# Nanobody substitutions against L-rhamnose mutarotase

The surface of L-rhamnose mutarotase that this nanobody covers is formed by helical stretches and a short loop. Glutamates and a few basic residues share it with leucines, prolines and a tryptophan. All the structures and binding effects described here are computed, and none has been measured.

Target sequence: MKRVAQTIRLRAEHRQEYLELHAAVWPGVEAALHRAQIRNFGIFLGGDVLFAYFEYHGDDFEADLATLEADPETRRWWKLTDPCQEPWPDRGDSRQWTELTEIWHLGPPGGDTTARPGPRQPDPTWSPP

Starting nanobody: QVQLVETGGGLVQPGGSLRLSCTASGFTVKSSIMNWVRQAPGKGLEWLSSIFGISGTILYADSVKGRFTISRDNAKNTLYLQMNSLQPDDTAVYFCAKGSGYKDFLGFTYWGQGTQVTVSS

Predicted complex (target, then binder):
Amino acid sequence: MKRVAQTIRLRAEHRQEYLELHAAVWPGVEAALHRAQIRNFGIFLGGDVLFAYFEYHGDDFEADLATLEADPETRRWWKLTDPCQEPWPDRGDSRQWTELTEIWHLGPPGGDTTARPGPRQPDPTWSPP
Amino acid sequence: QVQLVETGGGLVQPGGSLRLSCTASGFTVKSSIMNWVRQAPGKGLEWLSSIFGISGTILYADSVKGRFTISRDNAKNTLYLQMNSLQPDDTAVYFCAKGSGYKDFLGFTYWGQGTQVTVSS
Repeated sequence: MKRVAQTIRLRAEHRQEYLELHAAVWPGVEAALHRAQIRNFGIFLGGDVLFAYFEYHGDDFEADLATLEADPETRRWWKLTDPCQEPWPDRGDSRQWTELTEIWHLGPPGGDTTARPGPRQPDPTWSPP
Repeated sequence: QVQLVETGGGLVQPGGSLRLSCTASGFTVKSSIMNWVRQAPGKGLEWLSSIFGISGTILYADSVKGRFTISRDNAKNTLYLQMNSLQPDDTAVYFCAKGSGYKDFLGFTYWGQGTQVTVSS
């Protein structure tokens, strides 16, 4: 299981539209995320900054992300969300969102805590919904 | 308070045209996701078209693409649906709605009362 956290700015004039989009994310987009083995996905807004967090439960993260990038409903969704977002200038190779480094994690009580954050490979084309 | 009022429905012959209007109050059409939806007699809801916020991005259902045109006049806070080449199976009550859930209507939080369109010879 891999934990991913990302951040991006929200353009002020698009704030209401962005919130309205995420009040009812399209079921086809949600289904594509589930097929890509993405779980516990949340997007948080503080001021003009968005934070996304999700857990990846699959075996090949790059391959599963490629299925999202090929999904027509997800591509339509990104055409609506991308104009609302303003990438940070230092985002590296990512298309939109800036990846964050995990600096600490508390596992569940008495659960399996042997999984550790590893070095993160860049996700050059991935974008959340 | 949010209100949506549709006008412009009526009786038209096959091949004819109508323009529907949806006047909004209590919010700004330009910054909102606006939709046209119809319900034919004895059928479920069918999403037709959306126009999205500041970007003005437009989507159409395949069943109406090329025949129907969504537009808006932001100064009048009004949404339009120009319907051309109407056929009898376009007969329905037509609604405007505010919200994001285009195909499944999830998130359509405000609806007009609808306007009847009848296509008959």

Residues are numbered sequentially along each chain, not by an antibody scheme. Each trial makes one or more substitutions in the nanobody's binding loops (CDR1, CDR2 and CDR3). It starts from the best design so far, the incumbent, and is compared with it.

Q: What does T57V/G101P do to the starting design?

A: It reduces predicted binding. The substitutions swap a hydroxyl for a methyl group in CDR2 and put a rigid proline in place of a flexible glycine in CDR3. Neither the start nor the variant can be placed reliably on the target, so contacts offer no explanation.

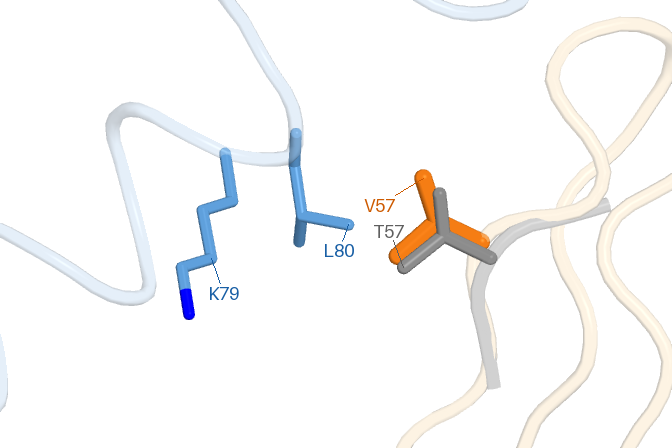
T57V is shown with the old side chain in gray, the new one in orange and target residues K79 and L80 in blue. Throughout, dashed lines are the polar contacts of just the one model drawn; the text counts only contacts that most of the models share.

Q: How does the design fare with Y102N/D104W?

A: Predicted binding is reduced. CDR3 loses an aromatic ring at one position and gains a larger one in place of an acid at another. The binding geometry remains uncertain, and the two effects cannot be separated.

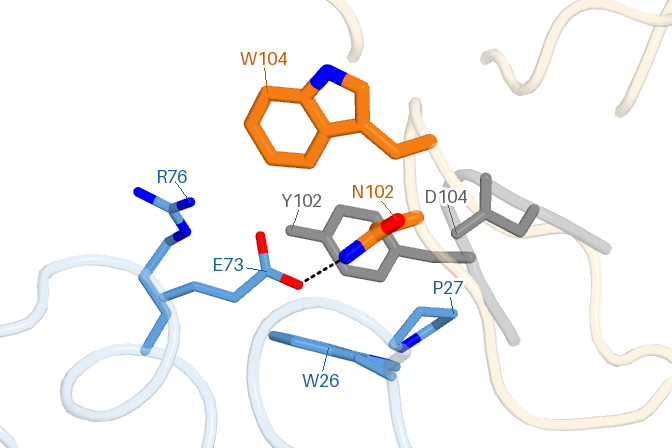
Y102N/D104W is shown with target W26, P27, E73 and R76.

Q: What about Y102S alone?

A: This also reduces predicted binding. There are no dependable contacts to consult, but the single substitution suggests that tyrosine offers something here that a small hydroxyl-bearing side chain cannot.

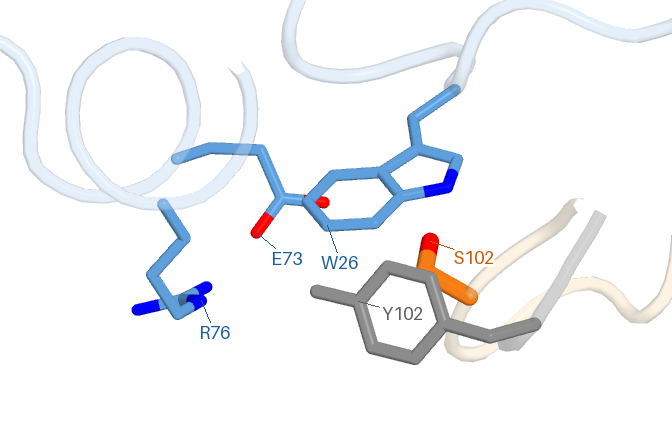
Y102S appears with target W26, E73 and R76.

Q: What follows from F52D/G53H/S100L?

A: Predicted binding is reduced, and the start remains the incumbent. CDR2 trades an aromatic ring for a charge and a glycine for a bulky histidine, while CDR3 gains a leucine. With no trustworthy model of the complex, the cause stays open.

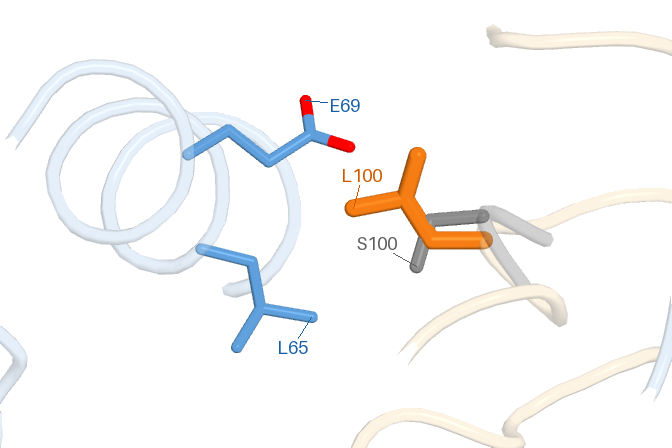
S100L is shown with target L65 and E69, the old binder laid onto the new pose.

Q: What is the effect of S100V/G107S?

A: Predicted binding is greatly improved, and the nanobody now takes a well-defined position on the target. In CDR3, V100 rests against A24 of the target's loop, while S107 only grazes that residue. A compact nonpolar valine plausibly suits the alanine's methyl group better than serine does, and replacing glycine may stiffen CDR3, but neither substitution is tested alone. Both are carried forward in the new incumbent.

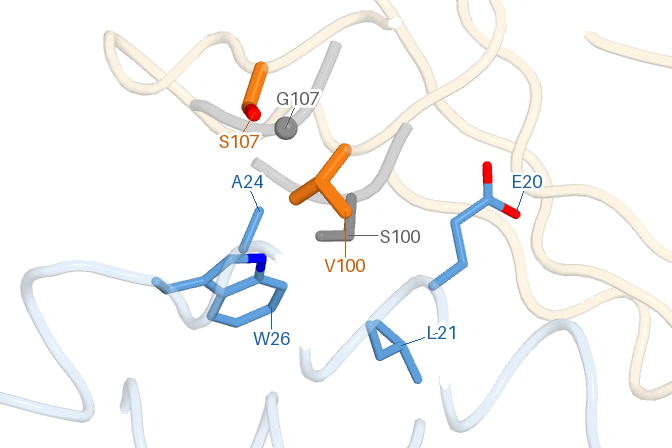
S100V/G107S is shown with target E20, L21, A24 and W26.

Q: How does I54H/Y102L compare with this incumbent?

A: Its predicted binding is sharply reduced, and its placement is uncertain. In the incumbent, I54 of CDR2 lies against target E13 and H14 and makes a backbone hydrogen bond to target E17. The binder's Y102 contacts target W26, E73 and R76, hydrogen bonding to the glutamate and the arginine. Leucine has neither the ring nor the hydroxyl, a likely cost, although histidine at position 54 may contribute too.

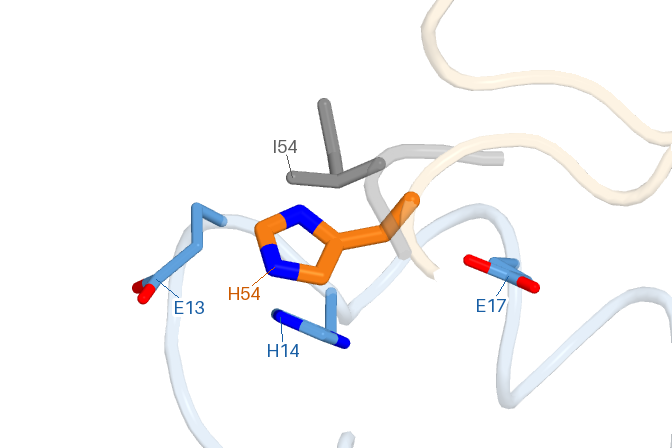
I54H appears with target E13, H14 and E17.

Q: What happens with T57V/K103G/F105N?

A: Predicted binding is greatly reduced, leaving no reliable complex. Beforehand, the binder's T57 touches target L80, and its F105 covers target A24, W26 and P27. Its K103 forms a salt bridge with target E73 while sitting near the like charge of target R76. Glycine would remove that repulsion, but also the salt bridge, and asparagine seems a poor partner for a nonpolar patch. Any of the three substitutions could matter.

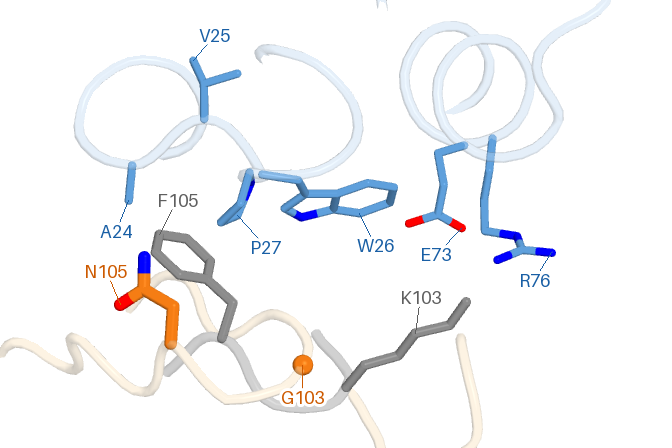
F105N and K103G are shown with target A24, W26, P27, E73 and R76, the variant laid onto the earlier design's pose.

Q: What does S31F do in CDR1?

A: It reduces predicted binding. The serine lightly brushes target Q16, E17 and E20, and phenylalanine keeps only faint contact with Q16 and E17. A large hydrophobic ring probably finds little to bury itself against on this polar edge. Elsewhere, binder K103 is no longer close to target R76, but any relief from that is insufficient.

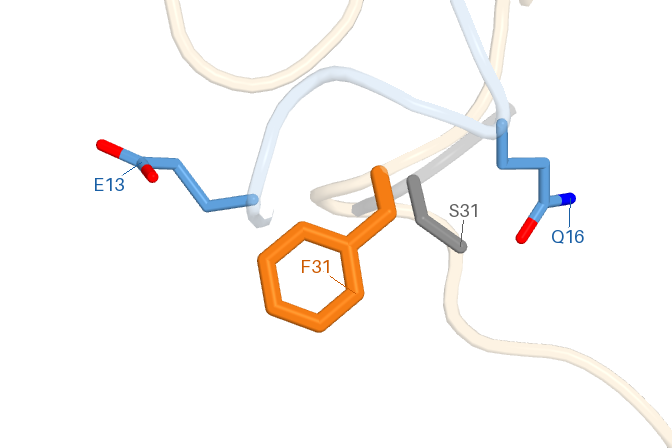
S31F is shown with target E13 and Q16.

Q: And F105N by itself?

A: Predicted binding is again greatly reduced, and the nanobody loses its defined position. This substitution is therefore damaging without help from the others. The likely reason is that a short polar amide cannot replace a phenyl ring against the nonpolar surfaces of target A24, W26 and P27.

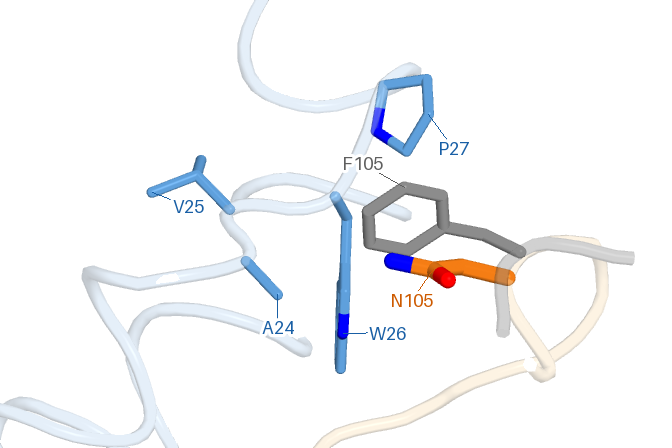
F105N appears with target A24, V25, W26 and P27.

Q: What comes of G53H/F105I?

A: The result is a large reduction in predicted binding, with no clear docking arrangement. Isoleucine keeps binder position 105 hydrophobic but lacks the flat ring that meets target W26 and P27. Histidine adds bulk where binder G53 just reaches target E17, so this trial cannot show that isoleucine alone is unsuitable.

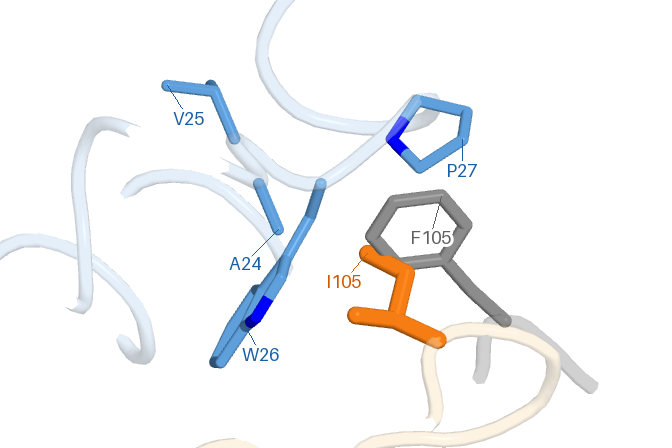
F105I is shown with target A24, V25, W26 and P27.

Q: How does the interface respond to I33D?

A: Predicted binding is strongly reduced, and the variant cannot be placed with confidence. I33 of CDR1 nestles against target E20 and L21 and makes a backbone hydrogen bond to that glutamate. Aspartate would give up nonpolar contact and bring a negative charge beside another, which probably explains the loss.

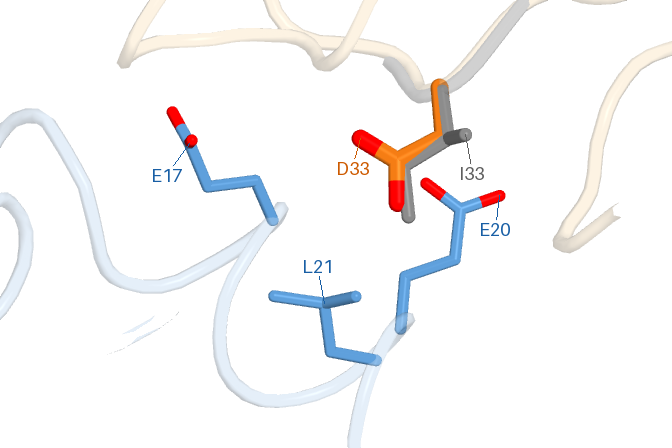
I33D is shown with target E17, E20 and L21, the variant laid onto the earlier design's pose.

Q: What does G53R do?

A: It greatly reduces predicted binding. The glycine makes only glancing contact with target E17, and although arginine could in principle pair with that acid, no dependable complex emerges. There may be too little room for a large side chain, or CDR2 may need a backbone shape that favors glycine.

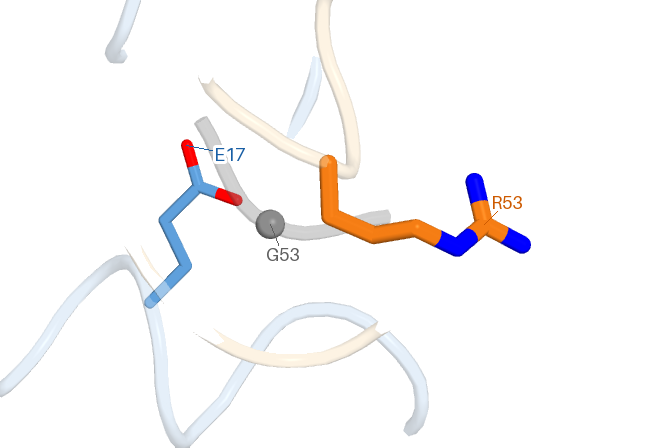
G53R appears with target E17.

Q: What about S55K, in the same loop?

A: Predicted binding is improved. Serine skims target H14, E17 and P83, whereas lysine settles against P83. No salt bridge appears, so the gain may come from the lysine's long hydrocarbon stem meeting the proline ring, perhaps helped by the acidic surroundings. S55K joins the incumbent.

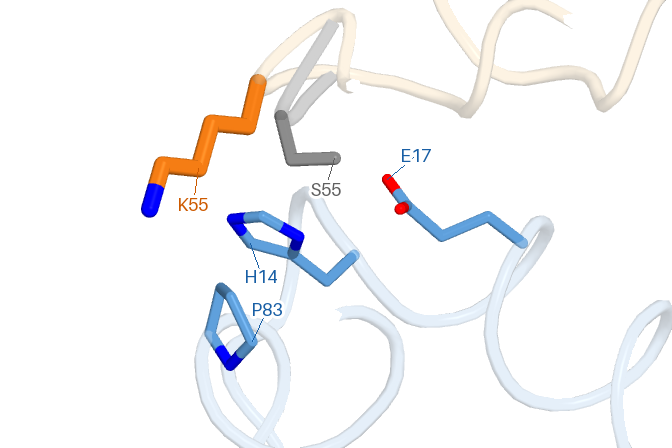
S55K is shown with target H14, E17 and P83.

Q: Where does K55S/V100I/K103S leave the design?

A: Predicted binding is much reduced, and the binding geometry becomes uncertain. The binder gives up the lysine resting on target P83 and the lysine paired with target E73, while the side chain facing target A24 grows. Undoing S55K presumably costs something, but the shares of the three substitutions are unknown.

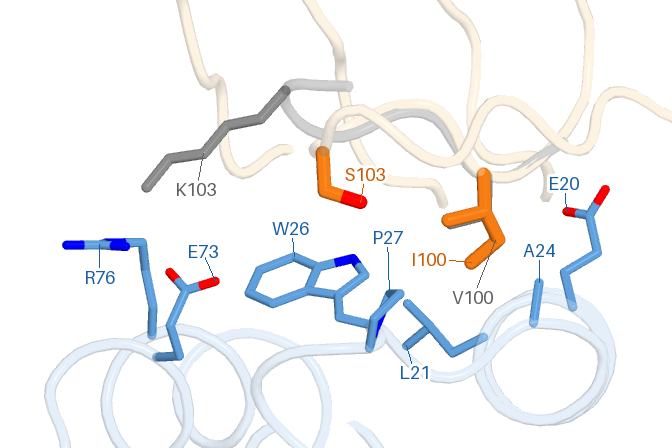
V100I and K103S are shown with target L21, A24, W26, E73 and R76, the variant laid onto the earlier design's pose.

Q: What is the effect of I33V/L59Y/F105Y?

A: It improves predicted binding. In CDR2, L59 touches only target W26, while Y59 also reaches target R76 and L80 and hydrogen bonds to the backbone of that arginine. Binder V33 preserves the isoleucine's contacts with target E20 and L21, including the backbone hydrogen bond. Binder Y105 stays on target A24, W26 and P27 but loses the contact with target V25 that phenylalanine has in the incumbent. Elsewhere, binder K98 gains packing against target E20.

The broader reach of Y59 is the most visible explanation, though no variant isolates it. All three substitutions pass into the incumbent.

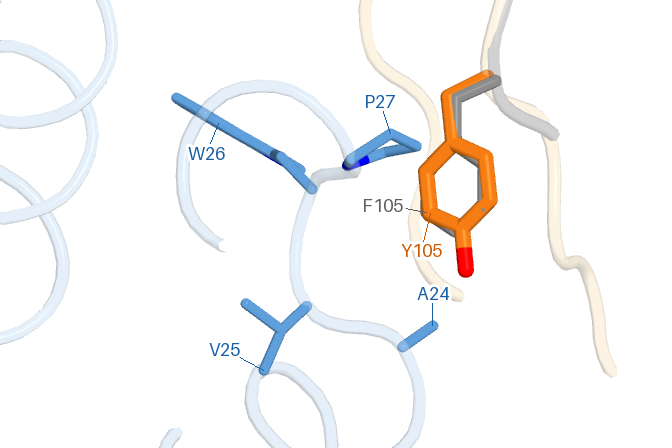
F105Y appears with target A24, V25, W26 and P27.

Q: How does V100F/Y102K/T109M fare?

A: Predicted binding is greatly reduced, with no settled position for the variant. Phenylalanine may be too large for the place valine occupies against target A24. Lysine is unlikely to reproduce the ring packing and hydrogen bonds of binder Y102, and would bring positive charge near target R76. Binder T109 has only marginal contact with target E20, making it a less obvious suspect, though it cannot be excluded.

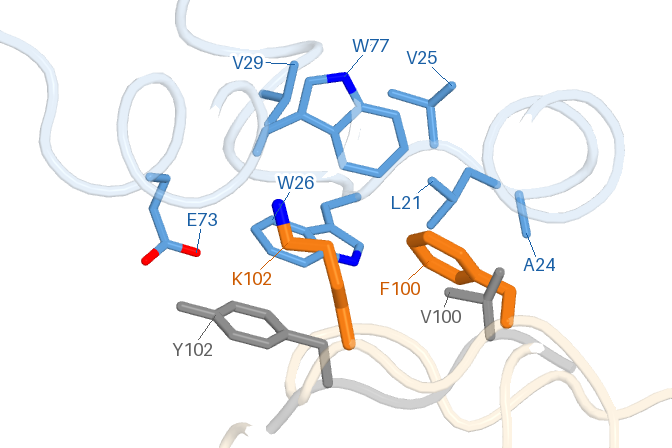
Y102K and V100F are shown with target L21, A24, W26, E73 and W77, the variant laid onto the earlier design's pose.

Q: What happens with I54T/K98S/V100I?

A: Predicted binding is steeply reduced, and the modelled complex is unreliable. Serine cannot keep the salt bridge from binder K98 to target E20, and threonine offers less nonpolar surface than binder I54 to target E13 and H14. V100I may crowd target A24, but it is again accompanied by the loss of a salt bridge, so its own effect is unresolved.

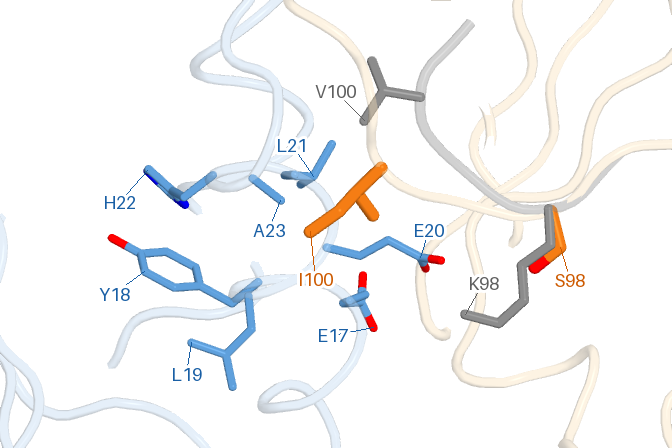
V100I and K98S are shown with target E17, E20, L21 and A23, the variant laid onto the earlier design's pose.

The best design overall carries I33V/S55K/L59Y/S100V/F105Y/G107S. Its predicted binding is greatly improved over the start, and its interface is modelled with confidence.

Final nanobody: QVQLVETGGGLVQPGGSLRLSCTASGFTVKSSVMNWVRQAPGKGLEWLSSIFGIKGTIYYADSVKGRFTISRDNAKNTLYLQMNSLQPDDTAVYFCAKGVGYKDYLSFTYWGQGTQVTVSS

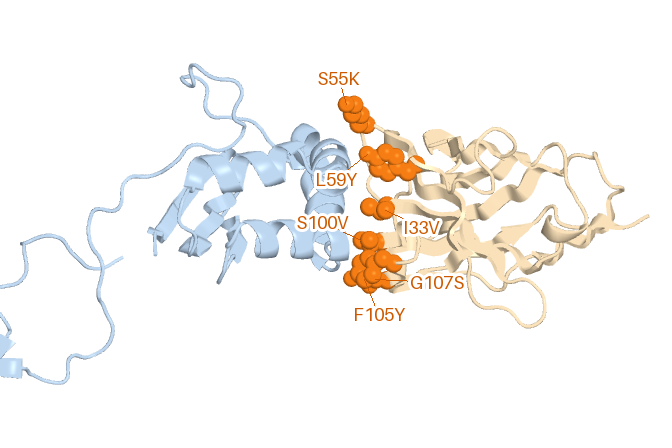
The whole final complex is shown with the target in pale blue, the binder in pale orange and the side chains that differ from the start as orange spheres.

Q: What does this target want from a binder?

A: The predictions favor aromatic side chains around target W26. Binder position 105 takes phenylalanine or tyrosine against the target's loop, while tyrosines at 59 and 102 combine ring packing with hydrogen bonds to the helix bearing target E73 and R76. Compact nonpolar residues sit alongside: valine at binder position 100 on target A24, and valine or isoleucine at 33 on target E20 and L21. In CDR2, F52 covers target L21 and L80, I54 meets target E13 and H14, T57 touches target L80, and a lysine at 55 reaches target P83.

The favored design also supplies polar partners, with binder K98 and K103 paired to target E20 and E73 respectively, and binder S32 hydrogen bonded to target Q16.

Single substitutions in the binder argue against phenylalanine at 31, aspartate at 33, arginine at 53, serine at 102 and asparagine at 105. Less directly, since the evidence comes from combined substitutions, the predictions favor keeping both salt-bridging lysines and avoiding anything larger than valine at position 100.